The target is deoxyuridine 5'-triphosphate nucleotidohydrolase from Tubulinosematidae, an enzyme that hydrolyses dUTP. The binder is an antibody Fv.

Target sequence: MVFKISKDCPTIKSIELVNGEYEIYANEDKTIEPDTQGKISTGIRMEFPNDYFAFINFKNDSVQTLAGVVDSDYRGELIVMLYNHSDKPFTFKRHEKCATITFHAIKHKMMVEKFE

Starting Fv: VH: EVQLQESGPSLVKPSQTLSLTCSVTGDSVSLDQWSWIRKFPGNKLEYMGYINFLGIARYHPSLKSRISITRDTSKNQHYLQLSSVTTEDTATYYCANTVNDYWGEGTLVTVSA VL: DIVLTQSPATLSVTPGDSVSLSCRASQSVGNALHWYQQKSHESPRLLIKYATTLQSGIPSRFSGSGSGTDFTLSINSVETEDFGMYFCQQRYTRIPTFGGGTKLEIK

The two are predicted to dock like this:
């Protein structure tokens, strides 16, 4: 099983395994306003087997991820989508943890249409 | 290119409801946060409130009893309603996306008998 | 409401002068203080966000400083296109508030 990671440039902080979880880091200073969504650039691209999907997750008292599923055929930059549900601006600093990623095996079952 | 345009009456009588429309092109109302700001005679600015991509609206506390901001995502528009207006509500009204610094041209609304 | 007090109310200068505009908040807003320019017959335009960050497309003669309650917008070598109104805005609360403005005018 081969999981590949590439960086858009040498100064990007790469995915790290920390306490059993893969951490993803912001590639820019980014402030997310109250009641808004924001996109956090990571500068990371991935390749992994087509029988897996990746799940991006982050949650604290201020922000949480939106739509965290990444398909195995996605080759673009990994973007962390976050919503600020708090009443204050929230800032990620460059190289600060902005998410974790986990990989999940897909078991495909035959779906049979039932006619009655 | 994102463009915002305010439309509505330029003259409203006291006690009536002021209704304005913001038409947005080049971006989707359903994806962002959209706001109304007004500028009074004498150059005082007031941030009236906003509506976000989830349909959540927040209002300036002094306006909370009289203001409604809504949207119609199918028309790519958002709306301001301000009830029970007085001459103190005479101002230039802007629709905006202040997160991305997009502003309409503004529309002067005069409240007069 | 957080009140922002801008001073001076009017600043008369000759092109080429360097100027500073003050904004004082009634309580701390951290770095959540922004500066807008509004010229006659135009909509406001963001100059500085989060006290010090120059907005893309804004000339480098503009700069911002300060934190907490005391903030400054500086214009190094004022140009004729810079005359107009300047507003500070806090975004520490969900509903922002604006300062009363400083008019920058030609002497």
């Amino acid at each position: 099983m081969v999981f590949k990671i590439s960086k858009d440039c040498p100064t990007i902080k790469s995915i790290e395994l920390v306490n059993g979880e893969y951490e993803i880091y912001a590639n820019e200073d980014k402030t997310i306003e109250p009641d808004t969504q924001g996109k956090i650039s990571t500068g990371i691209r991935m390749e992994f087997p087509n029988d897996y999907f990746a799940f991006i997750n982050f949650k604290n008292d201020s922000v949480q991820t939106l739509a965290g599923v990444v398909d195995s055929d996605y080759r673009g930059e990994l973007i962390v989508m976050l919503y600020n549900h708090s009443d204050k601006p929230f800032t990620f600093k460059r190289h600060e943890k902005c998410a974790t990623i986990t990989f999940h095996a897909i078991k495909h079952k035959m779906m049979v249409e039932k006619f009655e | 290119e994102v463009q915002l345009q305010e439309s509505g009456p330029s003259l409203v009588k006291p006690s009536q409801t002021l209704s304005l429309t913001c038409s947005v092109t080049g971006d989707s109302v359903s994806l962002d946060q959209w706001s109304w700001i007004r500028k009074f005679p004498g150059n005082k600015l007031e941030y009236m409130g906003y509506i976000n991509f989830l349909g959540i609206a927040r209002y300036h506390p002094s306006l909370k009893s009289r203001i409604s901001i809504t949207r119609d995502t199918s028309k790519n528009q958002h709306y301001l309603q301000l009830s029970s207006v007085t001459t103190e509500d005479t101002a230039t009204y802007y629709c905006a996306n202040t997160v991305n610094d997009y502003w309409g041209e503004g529309t002067l609304v005069t409240v007069s008998a | 409401d957080i009140v922002l007090t801008q001073s001076p109310a009017t600043l008369s200068v000759t092109p080429g002068d360097s100027v500073s505009l003050s904004c004082r908040a009634s309580q701390s807003v951290g770095n959540a203080l922004h500066w807008y320019q509004q010229k006659s017959h135009e909509s406001p335009r963001l100059l500085i966000k989060y006290a010090t960050t120059l907005q893309s497309g804004i000339p480098s003669r503009f700069s911002g400083s300060g934190s907490g309650t005391d903030f400054t917008l500086s214009i190094n070598s004022v140009e004729t296109e810079d005359f107009g109104m300047y507003f500070c805005q806090q975004r520490y609360t969900r509903i922002p508030t604006f300062g009363g403005g400083t008019k920058l005018e030609i002497k």

The site joins two stretches of the target, Thr31 to Gln37 and Tyr83 to Pro89, each part strand and part loop. Antibody residues are marked HC (heavy chain) or LC (light chain) and numbered sequentially along each chain; unmarked residues belong to the target. All structures and binding effects here are computed estimates that only experiments could confirm.

In the starting model, Asp35 forms salt bridges with HC Arg58 and LC Arg94 and a hydrogen bond with HC Tyr50. Glu33 pairs with LC Arg91, while HC Phe53 and HC Leu54 rest against Tyr83. Each mutant is compared with the parent sequence, meaning the best design so far.

The first mutant combines HC A57T with LC Y50W/Y92R, and the predicted effect is positive. In CDR-L2, tyrosine packed on Thr31 and hydrogen-bonded to Glu33; tryptophan gives up that bond but spreads its larger ring across Thr31, Glu33 and Pro89. This may outweigh placing LC Arg92 beside the like-charged Lys88. HC position 57 makes no steady contact before or after, while HC Asp32 gains a hydrogen bond to the Gln37 backbone. No single replacement can take the credit, and all three enter the parent sequence.

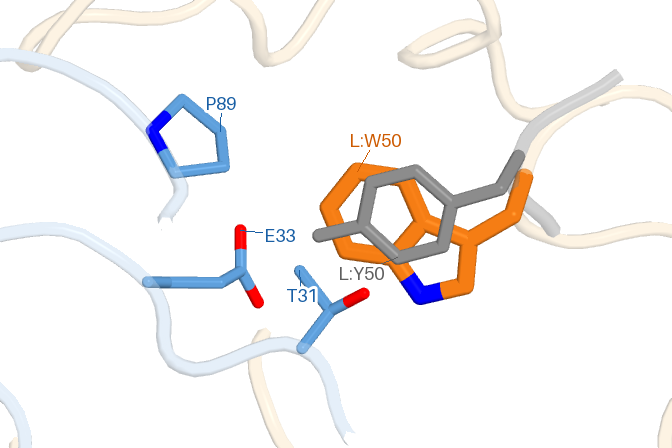
LC Y50W beside Thr31, Glu33 and Pro89, with the old side chain gray, the new one orange and target residues blue. These views use one predicted model apiece and draw its polar contacts as dashes; only those that persist from model to model count as bonds in the text.

With HC Q33R and LC W50Y/R92Y/R94Y, the predicted effect is negative. HC Arg33 moves a backbone hydrogen bond from Asp35 to Pro34, LC Tyr50 regains its bond to Glu33, and LC Tyr92 removes the like charge near Lys88. However, LC Tyr94 packs on Asp35 without pairing with its charge, and the LC Arg91 salt bridge to Glu33 also disappears. Losing both ion pairs plausibly explains the decline.

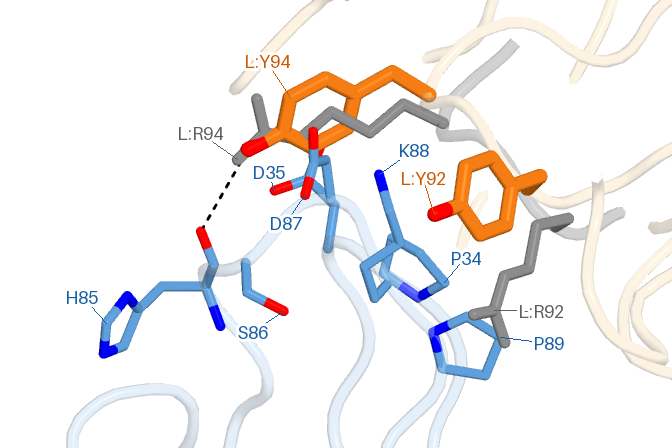
LC R94Y/R92Y with Pro34, Asp35 and the stretch from His85 to Pro89.

HC D32T/Y50I/V99I has a strongly negative predicted effect. No reliable pose emerges, so any explanation rests on the parent's contacts. Isoleucine at HC position 50 in CDR-H2 cannot hydrogen-bond to Asp35, and threonine may not reproduce the bond from HC Asp32 to Gln37. HC Val99 in CDR-H3 only grazed the target.

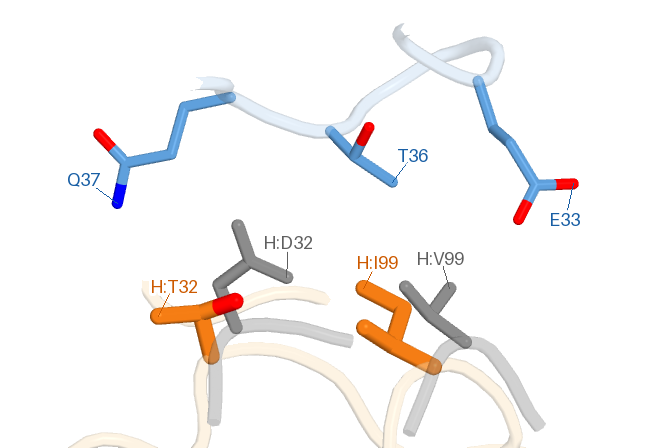
HC D32T/V99I laid onto the parent pose near Glu33, Thr36 and Gln37.

For HC D32S/Y50V with LC R91P, the prediction is again sharply negative, and the complex cannot be modelled with confidence. Valine lacks the hydroxyl that served Asp35, while proline removes the charge facing Glu33 and may distort CDR-L3.

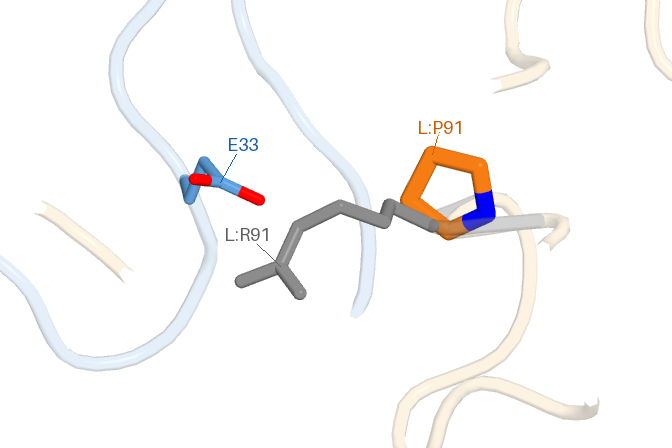
LC R91P laid onto the parent pose beside Glu33.

A large negative effect is predicted for HC Y50G/L54G with LC R92K. The pose is uncertain, but the glycines strip away side chains that covered Asp35 and Tyr83 and probably loosen CDR-H2. The lysine keeps a positive charge at the position facing Lys88.

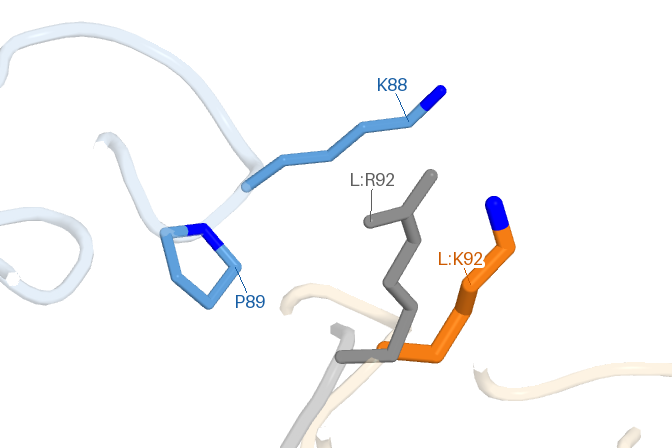
LC R92K laid onto the parent pose near Lys88 and Pro89.

Combining HC L54F/V99I with LC R94T gives a markedly negative prediction, with no dependable pose. LC Arg94 paired with Asp35, packed on Pro34 and Asp87, and hydrogen-bonded to the backbone of His85 and Ser86. A short, neutral threonine is unlikely to span that network, though the two bulkier HC residues may also contribute.

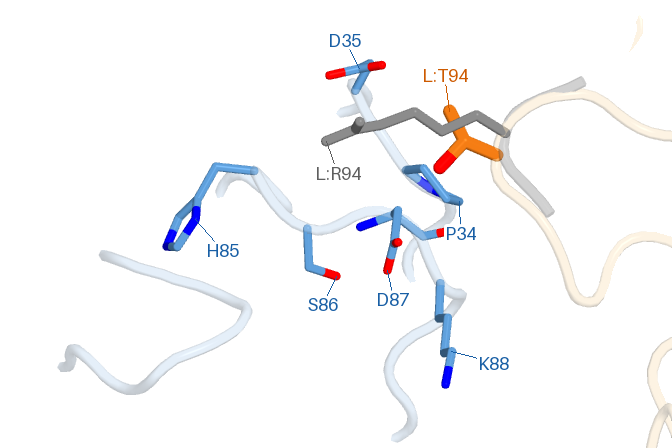
LC R94T laid onto the parent pose among Pro34, Asp35 and His85 to Lys88.

The predicted effect of HC Y50F/N52G with LC R91H is strongly negative. The antibody adopts a different pose, with HC Phe50 on Cys9 and Pro10 and LC His91 on Thr11. HC Asn52 had hydrogen-bonded to Tyr83 and the Asp35 backbone, whereas glycine makes no steady contact. Losing polar anchors at three positions may be what releases the original site.

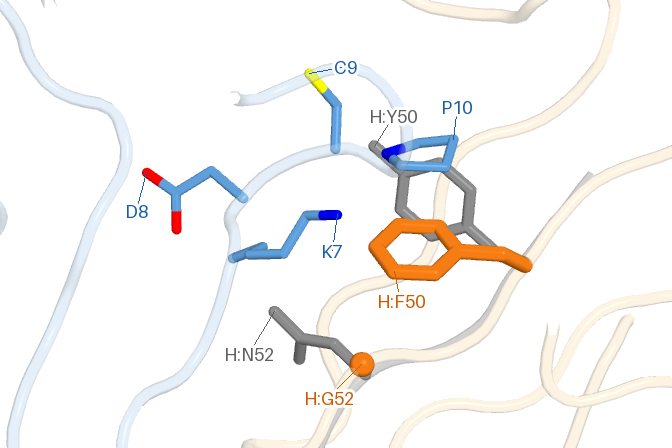
HC Y50F/N52G near Lys7 to Pro10, with the parent antibody laid onto the mutant's pose.

HC D32N/F53W with LC R94Y yields a heavily negative prediction and no trustworthy pose. Tyrosine again removes a positive partner of Asp35, and tryptophan may fit poorly where HC Phe53 lay against Gln37 and Tyr83.

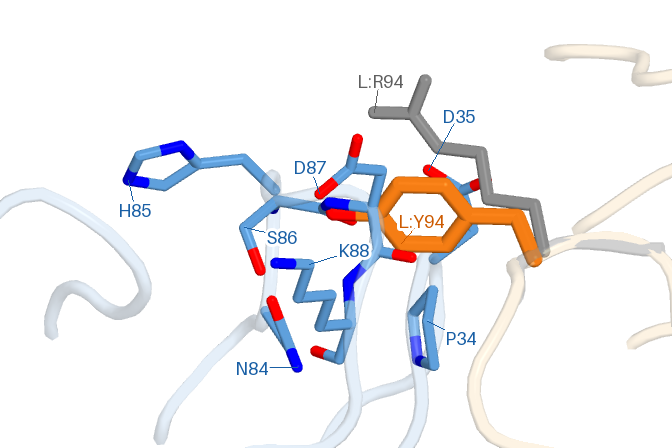
LC R94Y laid onto the parent pose among Pro34, Asp35 and Asn84 to Lys88.

For HC D32Q/F53Q with LC R92W/T93R, the predicted effect is very negative. Several new contacts form: LC Trp92 packs on Lys88 and Pro89, HC Gln53 hydrogen-bonds to Thr36, and LC Arg93 pairs with Asp87, albeit close to Lys88. Yet HC position 53 no longer covers Tyr83, HC Gln32 loses hold of Gln37, and LC Arg94 lets go of Pro34 and Ser86. The gains apparently cannot repay these losses.

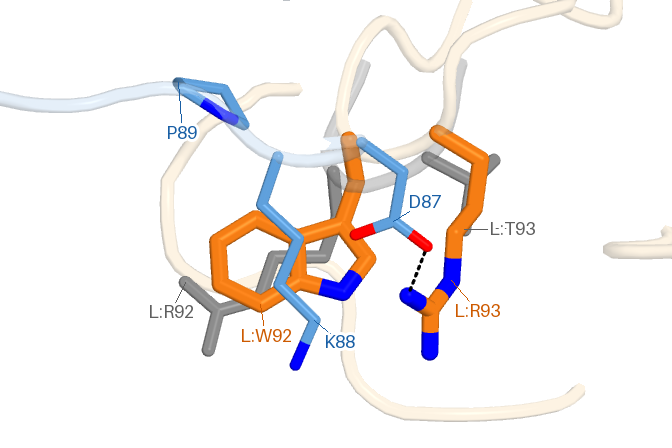
LC R92W/T93R beside Asp87, Lys88 and Pro89.

The CDR-H2 mutant HC F53V/L54S/I56L has a large negative predicted effect. HC Leu56 packs on Asp35, which the isoleucine only brushed, but the smaller residues at HC positions 53 and 54 make no steady contact. HC Gln33 also loses its bond to the Asp35 backbone. The result suggests that hydrophobic cover on the Tyr83 ring matters.

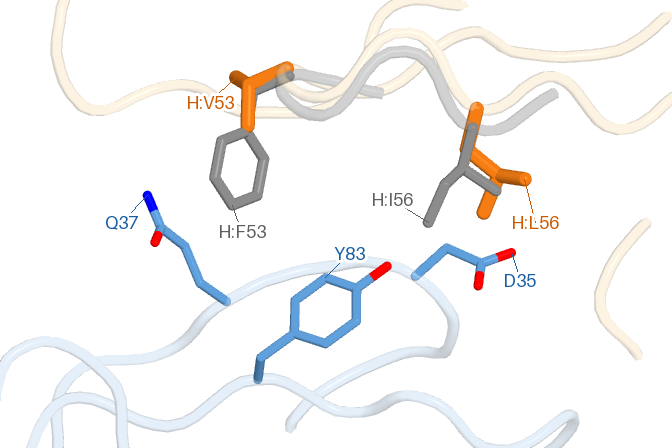
HC I56L/F53V near Asp35, Gln37 and Tyr83.

With HC Y50F/I56V and LC T93H, the prediction is strongly negative and the pose unresolved. HC Ile56 and LC Thr93 made only glancing contacts, so suspicion falls on the lost hydroxyl of HC Tyr50. Phenylalanine keeps the ring but cannot donate a hydrogen bond to Asp35.

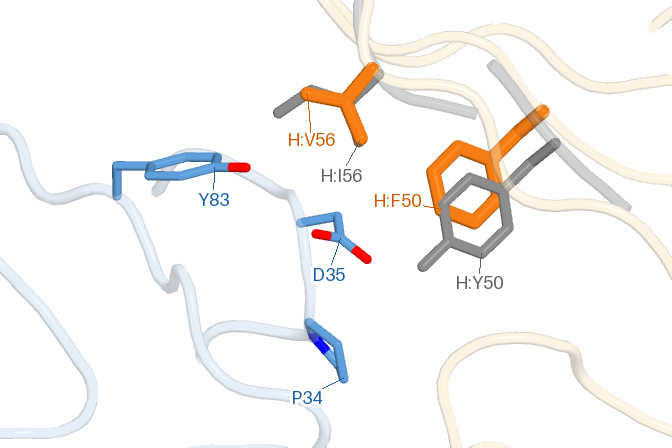
HC Y50F/I56V near Pro34, Asp35 and Tyr83.

A steeply negative effect is predicted for HC F53M/L54P with LC R91D/R92G, and no convincing pose is found. Aspartate puts a negative charge where arginine paired with Glu33, inviting repulsion, while both residues that covered Tyr83 are altered.

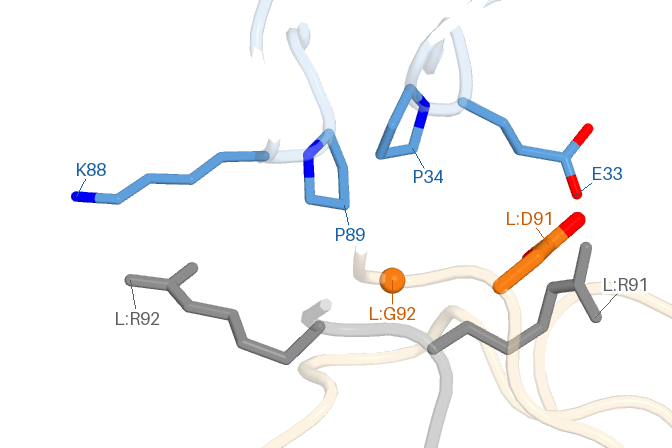
LC R92G/R91D near Glu33, Pro34, Lys88 and Pro89.

HC D32Y/Q33N/Y50K/N52K likewise gives a strongly negative prediction without a settled pose. All four original residues hydrogen-bonded to Asp35 or Gln37. Lysines might seem suited to an acidic site, but added charge probably cannot substitute for well-placed hydrogen bonds.

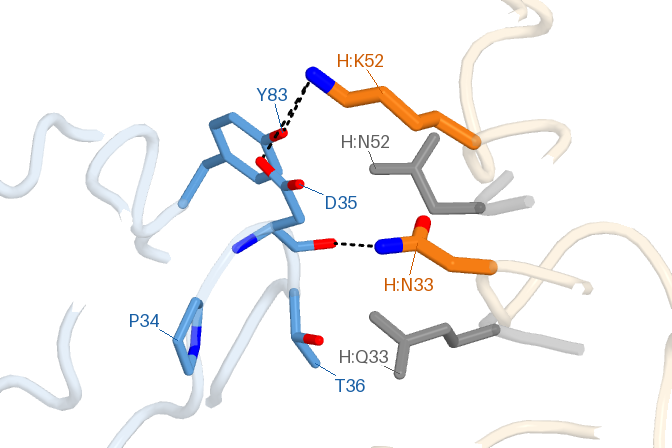
HC Q33N/N52K near Pro34, Asp35, Thr36 and Tyr83.

For HC D32I/Y50E/V99I with LC R92M, the predicted effect is decidedly negative. Although no firm pose is available, glutamate would confront Asp35 with its own charge, and an isoleucine side chain cannot hydrogen-bond to Gln37.

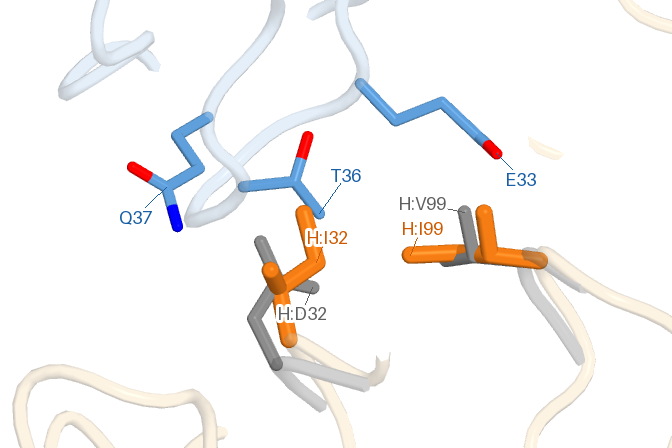
HC D32I/V99I laid onto the parent pose near Glu33, Thr36 and Gln37.

Pairing HC R58Y with LC R91H/R92F has a large negative predicted effect and leaves the pose in doubt. Tyrosine and a mostly neutral histidine replace arginines that paired with Asp35 and Glu33, probably weakening both acidic anchors at once.

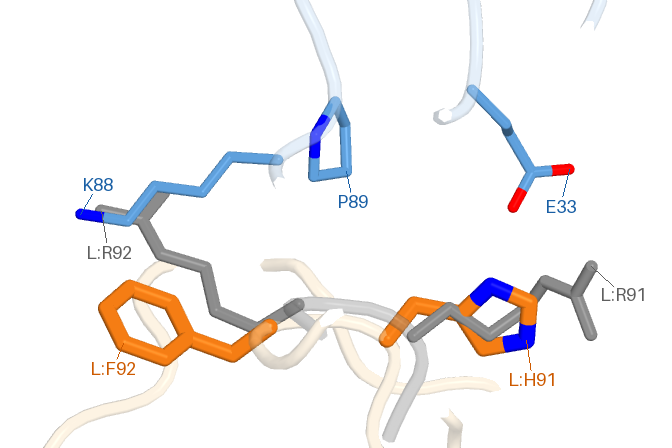
LC R91H/R92F laid onto the parent pose near Glu33, Lys88 and Pro89.

The prediction for HC D32H/F53Y/L54F with LC R94K is strongly negative, again without a credible pose. Lysine retains the charge but lacks arginine's broad array of hydrogen-bond donors, and the larger CDR-H2 residues may crowd Tyr83. The contacts cannot separate these possibilities.

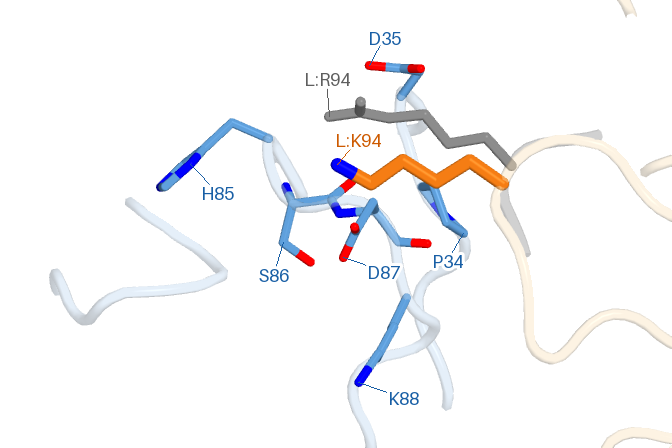
LC R94K laid onto the parent pose among Pro34, Asp35 and His85 to Lys88.

HC D32Y/F53I with LC R91E/T93L produces a sharply negative prediction and no reliable complex. Glutamate reverses the charge facing Glu33, and isoleucine removes the aromatic ring that lay on Tyr83; either could be costly.

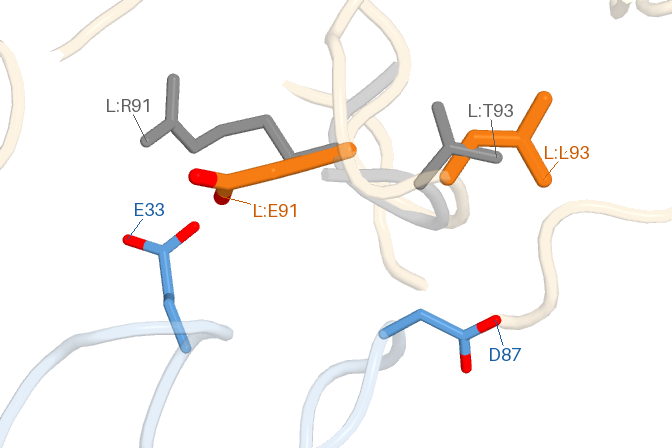
LC R91E/T93L laid onto the parent pose near Glu33 and Asp87.

For HC L31E/Q33R/D101N with LC R92Y, the predicted effect is positive. In CDR-H1, HC Arg33 keeps the packing on Thr36, bonds to the Pro34 backbone instead of that of Asp35, and adds a salt bridge to Glu33. LC Tyr92 packs on Lys88 without charge repulsion. HC positions 31 and 101 make no steady contact before or after, and the hydrogen bonds to the backbone of Gln37, His85 and Ser86 are lost.

Better charge matching is a plausible reason for the gain. HC Q33R and LC R92Y also appeared in the second mutant, so their value may depend on keeping LC Trp50 and LC Arg94, or on the two other HC replacements. All four are carried forward.

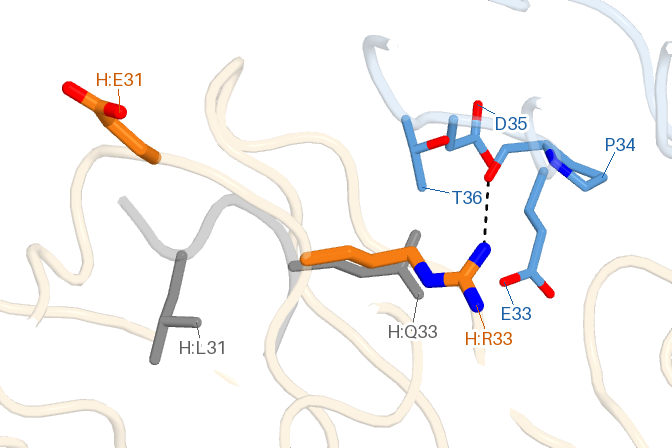
HC Q33R/L31E near Glu33, Pro34, Asp35 and Thr36.

This mutant is the best design overall, differing from the start by HC L31E/Q33R/A57T/D101N and LC Y50W. Its predicted advantage over the start is large, though the modelled interface is only moderately certain.

Final Fv: VH: EVQLQESGPSLVKPSQTLSLTCSVTGDSVSEDRWSWIRKFPGNKLEYMGYINFLGITRYHPSLKSRISITRDTSKNQHYLQLSSVTTEDTATYYCANTVNNYWGEGTLVTVSA VL: DIVLTQSPATLSVTPGDSVSLSCRASQSVGNALHWYQQKSHESPRLLIKWATTLQSGIPSRFSGSGSGTDFTLSINSVETEDFGMYFCQQRYTRIPTFGGGTKLEIK

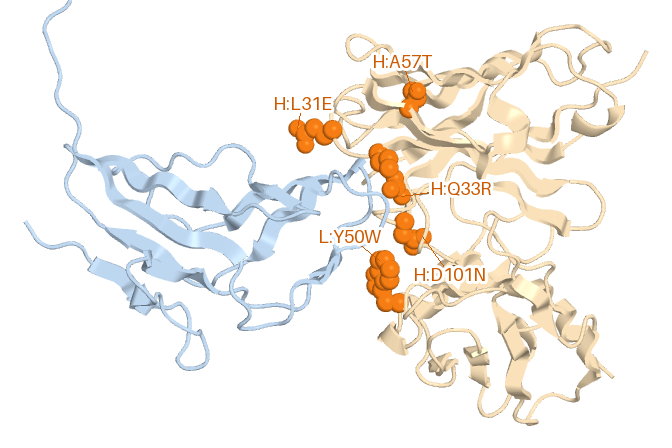
The final complex, with the target pale blue, the antibody pale orange and side chains that differ from the start as orange spheres.

Because every mutant carries several replacements, preferences at single positions remain inferences. The predictions favor arginines around the two acidic anchors: HC Arg58 and LC Arg94 for Asp35, and HC Arg33 and LC Arg91 for Glu33. They also favor precise hydrogen bonding, from HC Tyr50 to Asp35 and from HC Asn52 to Tyr83 and the Asp35 backbone. HC Phe53 and HC Leu54 supply hydrophobic cover for Tyr83, LC Trp50 a broad ring over Thr31, Glu33 and Pro89, and LC Tyr92 a neutral surface against Lys88. The changes to avoid, by these predictions, are placing acids opposite Glu33 or Asp35, removing their arginine partners or the HC Tyr50 hydroxyl, and resizing the pair on Tyr83. HC Asp32 is also best retained, since every mutant that replaces it has a strongly negative predicted effect.